# Designing a minibinder for a DUF2442 protein

The target is a DUF2442 domain-containing protein from a Caldilineaceae bacterium.

Target sequence: MDKHELYDVVAYEIVDDYTLWLRFDDGHEQTINFEPILYGEVFAPLRNLELFEQVVLNPDTGTIEWPTGADFDPETLHNWPQYVDKIVQRRQRLTSVVSSAQPILQAI

Starting binder: QLFGLGSEAFKKFRAKALKKYEKRRQKILSQPLYDSPEELKHRLERAFYRYQKSLVEFYKKNGV

The predicted pose of the binder on its target:
């Protein structure tokens, strides 16, 4: 299957803390709570709701972005249920890796 | 007829579109949201395809 179908976000609205409603150019809609994935250098700053609320639509990329430079691939937003568990699990792995990252590299 | 202007307009559009693609590509590489090379590859491929599609759409709008 060709996975290169492009989507553009064409509308969005802040509907609750960390939560956006999105409409795409194919008529699909998503409502996403971003709080569980606001980790790491790029996304953790958006836990500040004043920054989160400054989200804008960038017509060049067809997606939402924040003043910090954080954004998402429109396909990730469009198909959010397919991605969210992987992104949350990555948070857990990163926490585990930081705790234990040193011994392997130094042993080599 | 816009063929003469269309050719120069196309070159100008393509240069801008390539710059937007390069900027997008660098941003994708700098955001460690995904944990697999396959997911990263797909994001990069979609960004390039978006660039290519924008050229086709510009040509259709201004070449026909």
């Amino acid at each position: 299957m060709d996975k290169h179908e492009l989507y553009d976000v064409v509308a969005y609205e802040i509907v609750d803390d960390y939560t956006l409603w999105l409409r795409f150019d194919d008529g699909h809609e998503q409502t996403i709570n971003f709080e569980p994935i606001l980790y790491g250098e790029v996304f953790a700053p958006l836990r500040n709701l004043e920054l989160f609320e400054q989200v804008v639509l960038n017509p060049d990329t067809g997606t939402i972005e924040w003043p910090t430079g954080a954004d998402f691939d429109p396909e990730t937003l469009h198909n959010w249920p397919q991605y969210v568990d992987k992104i949350v699990q990555r948070r857990q792995r990163l926490t585990s890796v930081v705790s234990s990252a040193q011994p392997i590299l130094q042993a080599i | 007829q816009l063929f003469g202007l269309g050719s120069e307009a196309f070159k100008k559009f393509r240069a801008k579109a390539l710059k937007k693609y390069e900027k997008r590509r660098q941003k994708i590489l700098s955001q460690p949201l995904y944990d697999s090379p396959e997911e990263l590859k797909h994001r990069l491929e979609r960004a390039f395809y978006r660039y290519q599609k924008s050229l086709v759409e510009f040509y259709k709008k201004n070449g026909v």

Every structure and outcome here is a computer model's prediction, and none is a lab measurement.

## Helix 2 and the connecting loop

Round 1: should Glu39Val/Arg46Lys/Tyr49Ser be adopted, the target is predicted to be held far more weakly. In the starting binder, our first incumbent, Glu39 forms a salt bridge with target Lys86, Arg46 pairs with target Asp73 and Glu75, and Tyr49 rests on target His4 and Leu6. The variant has no reliable placement. Valine lacks the charge and serine the ring, so several losses may add up.

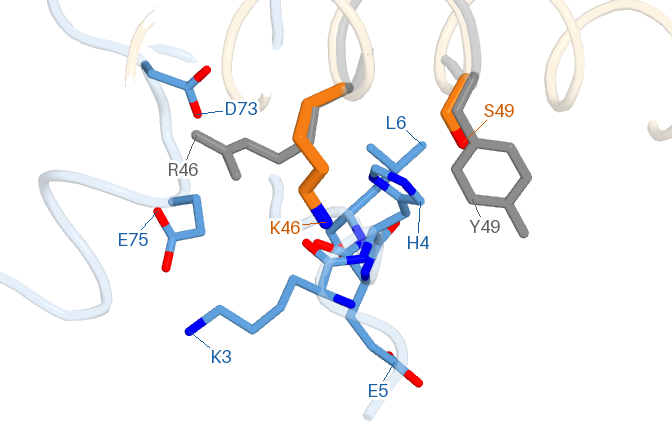
Arg46Lys/Tyr49Ser overlaid on the earlier pose near target His4, Leu6, Asp73 and Glu75, with old side chains gray, new ones orange and target residues blue. The close-ups each come from a single predicted structure, whose polar contacts are dashed; the text counts only contacts that most of the models share.

Round 2: with Tyr34Leu/Lys53Leu, the modelled association seems to hold. Loop residue 34 trades a hydrogen bond to target Thr76 for packing against target Tyr83, Lys86 and Ile87, while residue 53 now only grazes target Leu6. The new packing may offset the losses, but a tie leaves the incumbent in place.

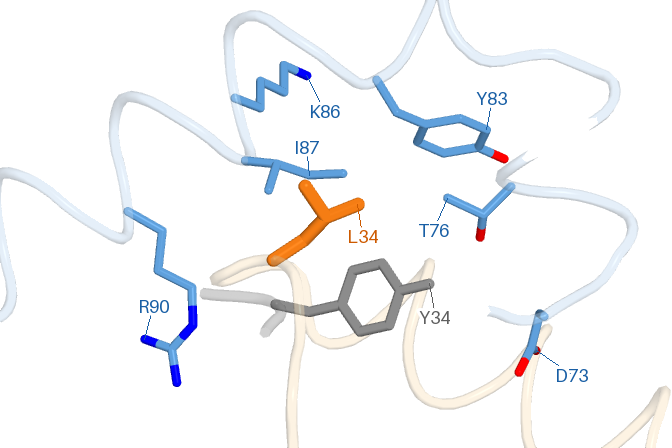
Tyr34Leu with target Thr76, Tyr83, Lys86 and Ile87.

Round 3: predicted affinity following Arg43Leu/Arg46Leu/Tyr49Phe turns out much lower. Both binder arginines pair with target Asp73 in the incumbent, and the model cannot settle on a pose for the variant. Leucine offers a carboxylate neither charge nor hydrogen bonds, which seems a bigger disruption than losing the hydroxyl of binder Tyr49.

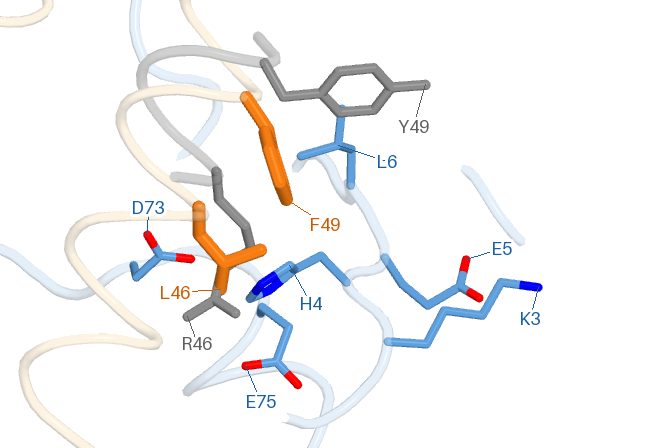
Arg46Leu/Tyr49Phe with target His4, Leu6, Asp73 and Glu75.

## The loop and the two helices

Round 4: the Lys27Tyr/Tyr34Phe/Glu45Tyr variant, set against the incumbent, is a weaker binder in the prediction. Lys27, on binder helix 1, bridges target Glu65 and Asp71 and hydrogen-bonds to the backbone of target Gly69. Tyrosine cannot replace those charge pairs, and phenylalanine cannot hydrogen-bond to target Thr76. With the new pose uncertain, I can't separate these effects from altering binder Glu45, which lies against target His4.

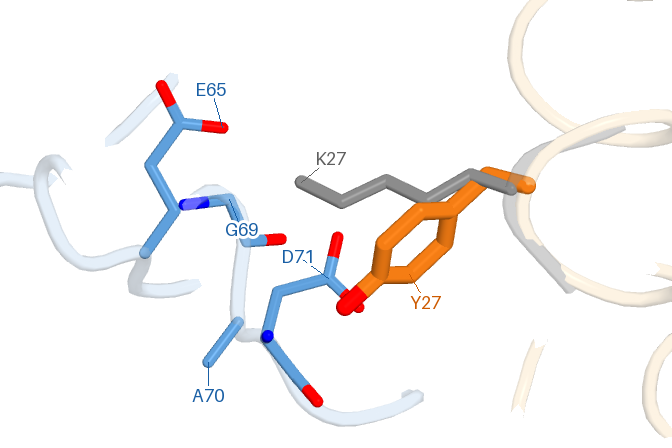
Lys27Tyr overlaid on the earlier pose beside target Glu65, Gly69 and Asp71.

Round 5: should Tyr34Ala/Arg46Lys be adopted, expect a much weaker hold on the target. No convincing complex emerges. Alanine strips away most of the loop side chain, and lysine, though still positive, lacks the broad guanidinium group with which binder Arg46 engages target Asp73 and Glu75. Either could be responsible.

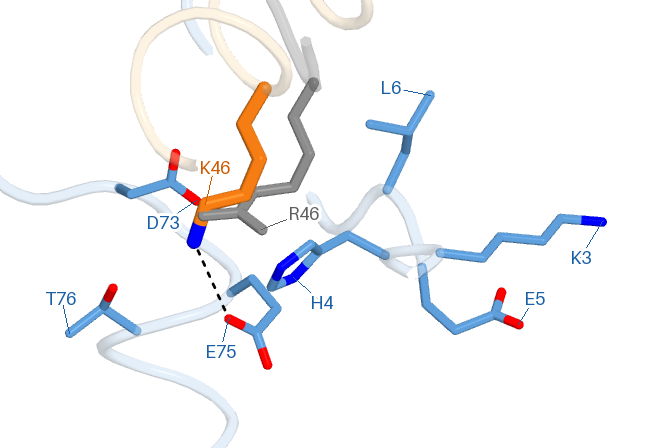
Arg46Lys with target Leu6, Asp73 and Glu75.

Round 6: with Pro32Ile/Asp35Thr/Glu45Ser, the computed association seems to deteriorate sharply. The old contacts are modest: binder Pro32 brushes target Val42 and Arg90, Asp35 leans on that same arginine, and Glu45 touches target His4. They hardly explain why the pose becomes unreliable. Perhaps the proline and aspartate help shape the loop.

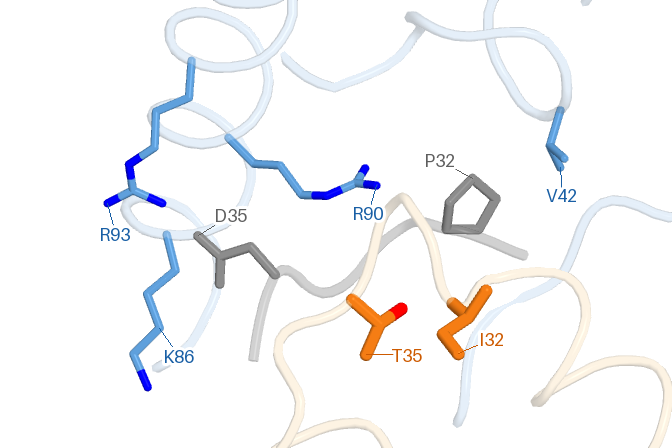
Pro32Ile/Asp35Thr overlaid on the earlier pose near target Val42 and Arg90.

Round 7: modelled affinity following Glu39Trp/Arg50Phe turns out far lower. Binder Glu39 normally pairs with target Lys86, while Arg50 pairs with target Asp8 and hydrogen-bonds to the backbone of target Tyr7. The variant's position is unresolved, plausibly because bulky, neutral rings now face charges of both signs.

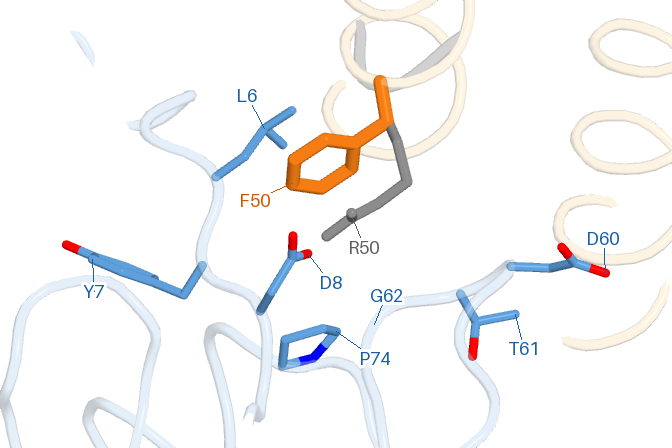
Arg50Phe overlaid on the earlier pose near target Tyr7 and Asp8.

Round 8: the Gln31Ile/Arg46Phe/Tyr49Trp variant is predicted to be a weaker binder than the incumbent. It has no trustworthy pose. Isoleucine might suit target Val42, which binder Gln31 touches, but phenylalanine brings nothing polar to target Asp73 and Glu75, and tryptophan may crowd target His4 and Leu6.

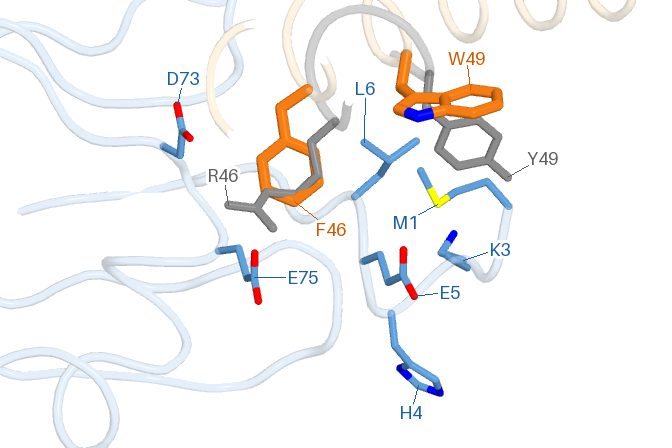
Arg46Phe/Tyr49Trp with target His4, Leu6, Asp73 and Glu75.

## Around target Asp71 and Asp73

Round 9: should Arg24Lys/Lys27Asn be adopted, the target is expected to be held far more loosely. Both original helix 1 residues form salt bridges with target Asp71, and the variant cannot be placed with confidence. Lysine preserves the charge at 24, so I suspect the short, neutral asparagine at 27, although this pair cannot prove it.

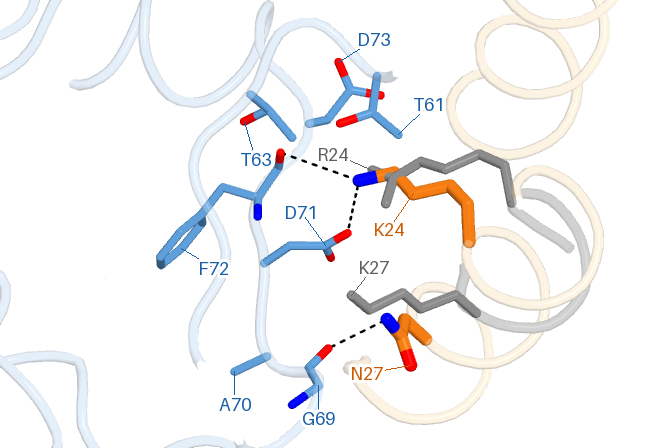
Arg24Lys/Lys27Asn with target Gly69 and Asp71.

Round 10: with Tyr34Ser/Arg43Trp/Glu45Lys, the predicted association seems to deteriorate badly. Again the docking is uncertain. Tryptophan cannot reproduce binder Arg43's salt bridge to target Asp73, serine may be too short to reach target Thr76, and the binder's charge reverses beside target His4.

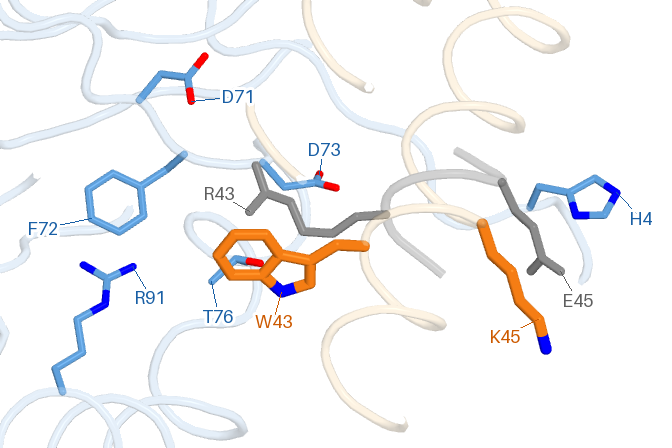
Arg43Trp/Glu45Lys with target His4, Asp71 and Asp73.

Round 11: computed affinity following Gln31Tyr/Leu33Trp/Tyr34His turns out lower. Binder residue 31 goes from touching target Val42 to hydrogen-bonding with target Asp71, and Trp33 lies on target Phe43 just as leucine did. Binder His34, however, has no lasting contact to replace the bond to target Thr76. The added ring surface apparently fails to make up for what the loop loses.

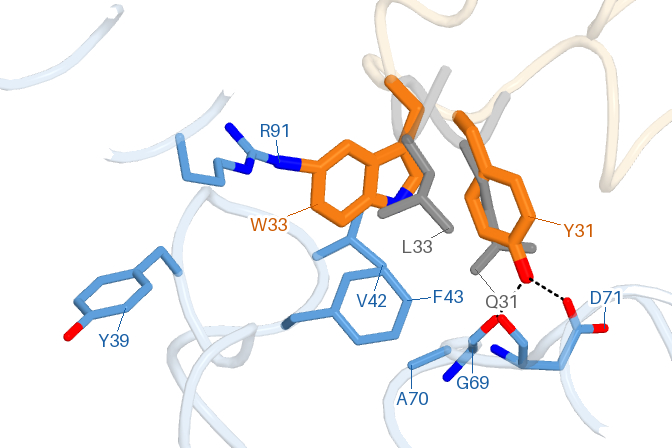
Gln31Tyr/Leu33Trp near target Val42, Phe43 and Asp71, with the old binder overlaid on the new pose.

## Helix 2 between target Leu6 and Asp73

Round 12: the Pro32Ala/Arg46Tyr variant, set against the incumbent, is a roughly equivalent binder in the model. Binder Tyr46 gives up arginine's salt bridges but packs against target His4, Leu6, Asp73, Pro74 and Glu75, and hydrogen-bonds to the backbone of target Tyr7. Binder Ala32 makes no lasting contact.

The pose shifts, letting binder Arg24 pair with target Asp73 and binder Arg43 with target Asp71. Position 46 therefore need not be positive, perhaps because a ring with a polar group can compensate. The incumbent stays.

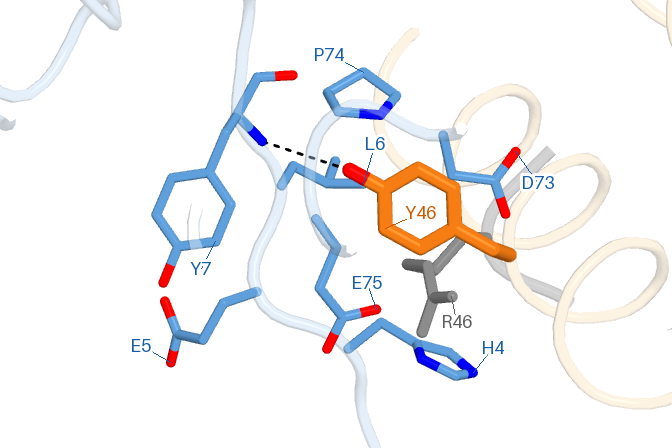
Arg46Tyr with target His4, Leu6, Tyr7, Asp73, Pro74 and Glu75.

Round 13: should Arg46His/Lys60Leu be adopted, the target is predicted to be held far more tightly. In place of the salt bridges to target Asp73 and Glu75, binder His46 hydrogen-bonds to target Asp8 and the backbone of target Tyr7, and packs on target Pro74. The pose moves, and binder Arg43 gains a salt bridge and backbone hydrogen bond with target Asp71, plus packing on target Phe72. Binder Tyr49 leaves target His4, and binder Arg50 releases the target's Tyr7 backbone.

A compact, polar ring seems well suited to this mix of backbone, acid and proline. Binder residue 60 has no steady contact before or after, so histidine is the likelier cause, though it is not tested alone. Both swaps carry forward into the new incumbent.

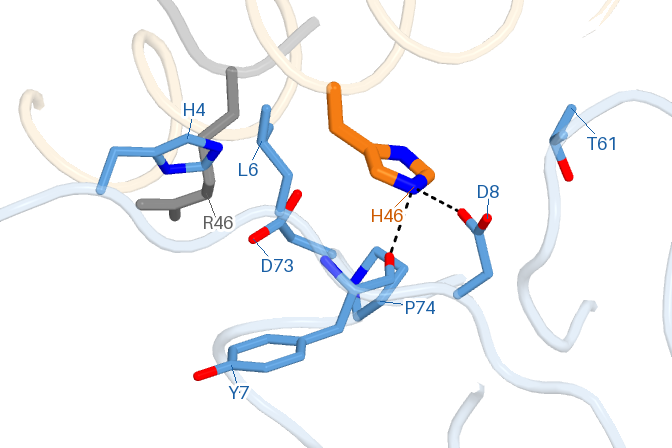
Arg46His with target Leu6, Tyr7, Asp8 and Pro74.

Round 14: with Arg43Phe/Glu45Gln, the modelled association seems to deteriorate. Binder Phe43 still packs on target Phe72 and Asp73 but loses arginine's polar bonds to target Asp71. Binder residue 45, previously just grazing target Leu6, now hydrogen-bonds to target His4, and the loop gains packing on target Val42 and Arg90. These gains apparently fall short, suggesting that position 43 needs more than bulk.

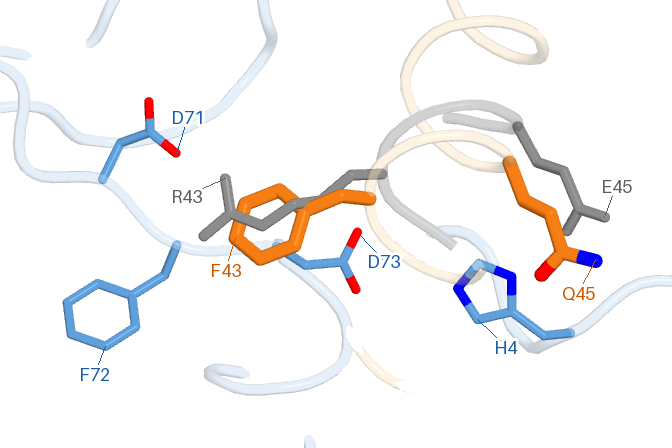
Arg43Phe/Glu45Gln with target His4, Asp71, Phe72 and Asp73.

## Loop position 33 and the flanking helices

Round 15: predicted affinity following Lys11Leu/Leu33Glu turns out about unchanged. Binder residue 11 stays off the interface, and Glu33 abandons leucine's packing on target Val42 and Ala70. Binder Arg43 also stops packing on target Asp73, while binder His42 and Glu45 gain hydrogen bonds to target Asp2 and His4, respectively. Leucine looks dispensable at 33, but the incumbent is kept.

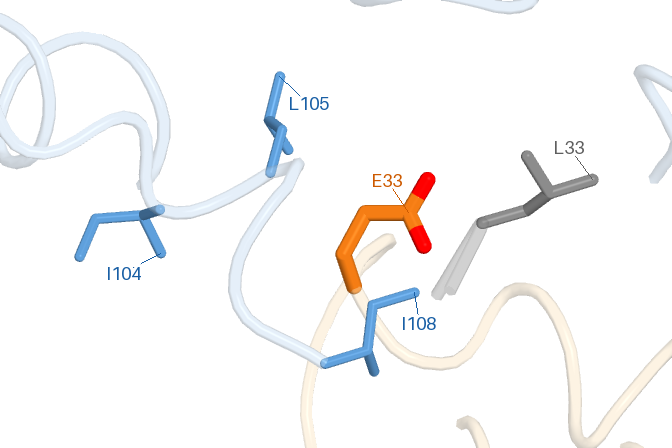
Leu33Glu with target Ile104, Leu105 and Ile108, the old binder overlaid on the new pose.

Round 16: the Leu33His/His42Glu variant is expected to be a much weaker binder than the incumbent. The model finds no dependable arrangement. Since the previous round tolerates losing binder Leu33's packing, suspicion falls on binder position 42. Its histidine sits against target Glu75, where another carboxylate would probably be repelled.

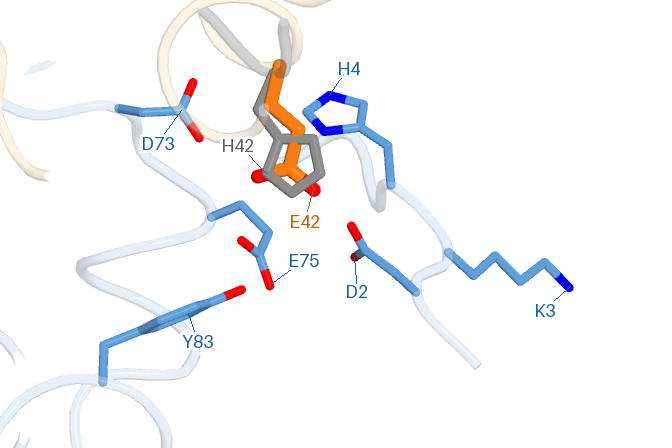
His42Glu overlaid on the earlier pose near target Asp73 and Glu75.

Round 17: should Lys27Arg/Leu33Arg/Glu45Lys be adopted, the computed hold on the target becomes far weaker. Binder Lys27 fits between target Asp71 and the backbone of target Gly69, where arginine may be too bulky. The other swaps add positive charge at binder positions near target Val42 and Leu6. With no credible pose, the cause stays open, but extra positive charge is evidently no general recipe.

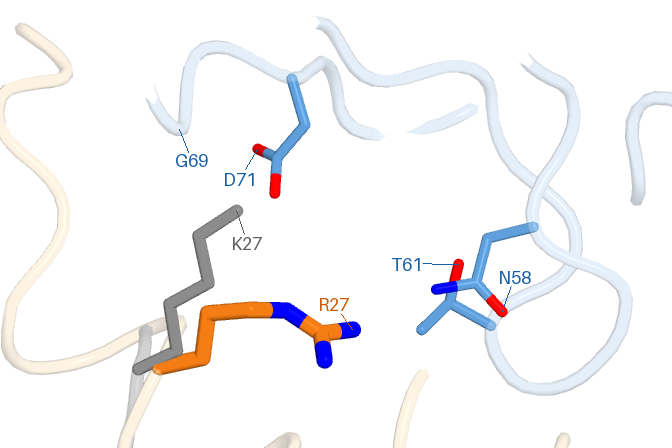
Lys27Arg overlaid on the earlier pose beside target Gly69 and Asp71.

Round 18: with Lys23Ala/Arg24Tyr/Leu33Glu, the predicted association seems to improve. Binder Tyr24 keeps arginine's packing on target Thr61 and replaces the salt bridge to target Asp71 with packing and a hydrogen bond. Binder Glu33 moves off target Val42 and Ala70 onto target Leu94, which binder Tyr34 now touches too. Binder Arg43 loses its contacts with target Phe72 and the Asp71 backbone.

Binder residue 23 has no steady contact either way, and Leu33Glu is part of a tie in round 15. That points to Tyr24, whose ring covers surface while its hydroxyl satisfies the acid, though the swaps may cooperate. All three are kept.

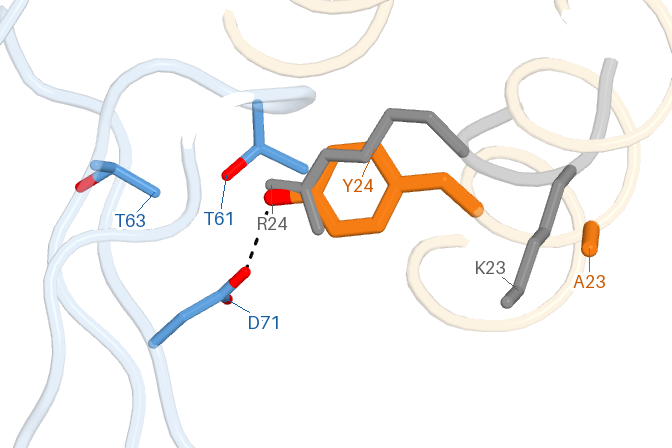
Lys23Ala/Arg24Tyr with target Thr61, Thr63 and Asp71.

## What this target wants

The best design overall carries Lys23Ala/Arg24Tyr/Leu33Glu/Arg46His/Lys60Leu. It has a confidently modelled interface and is predicted to bind far better than the start.

Final binder: QLFGLGSEAFKKFRAKALKKYEAYRQKILSQPEYDSPEELKHRLEHAFYRYQKSLVEFYLKNGV

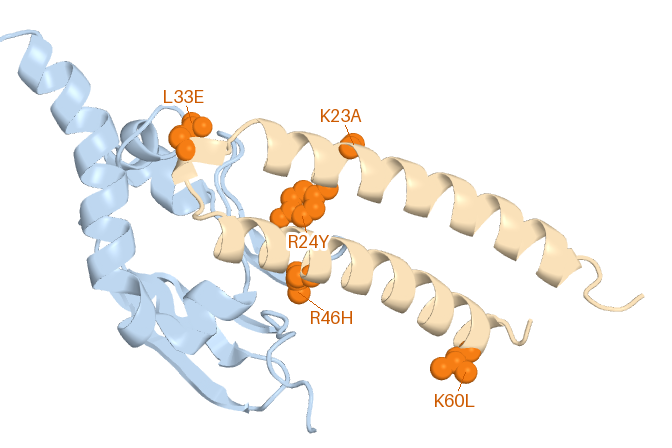
The final complex, with the target pale blue, the binder pale orange and side chains that differ from the start as orange spheres.

The predictions favor a mix of well-placed charges and polar rings, though most of the evidence comes from combined swaps. On binder helix 2, they favor histidine at 46, hydrogen-bonding to target Tyr7 and Asp8 between target Leu6 and Pro74. Arginine at 43 serves target Asp71 and Asp73, with binder His42 alongside target Asp73 and Glu75. Binder Arg50 and Lys53 pair with target Asp8, binder Tyr49 covers target Leu6, and binder Glu39 meets target Lys86 and Arg90.

On binder helix 1, they favor tyrosine at 24 and lysine at 27 around target Asp71, while the unvaried Lys20 pairs with target Asp60. In the binder loop, Tyr34 packs against target Val42, Phe43, Arg91 and Leu94 and hydrogen-bonds to the target backbone. Leucine is its only replacement seen in a tie, and position 33 accepts glutamate.

The predictions argue against hydrophobic replacements for binder Glu39, Arg43 or Arg50, purely nonpolar side chains at 46, small residues at 34 and an acid at 42. Be wary even of swaps that preserve charge, since every variant with Arg46Lys, Arg24Lys or Lys27Arg is predicted to bind much more weakly.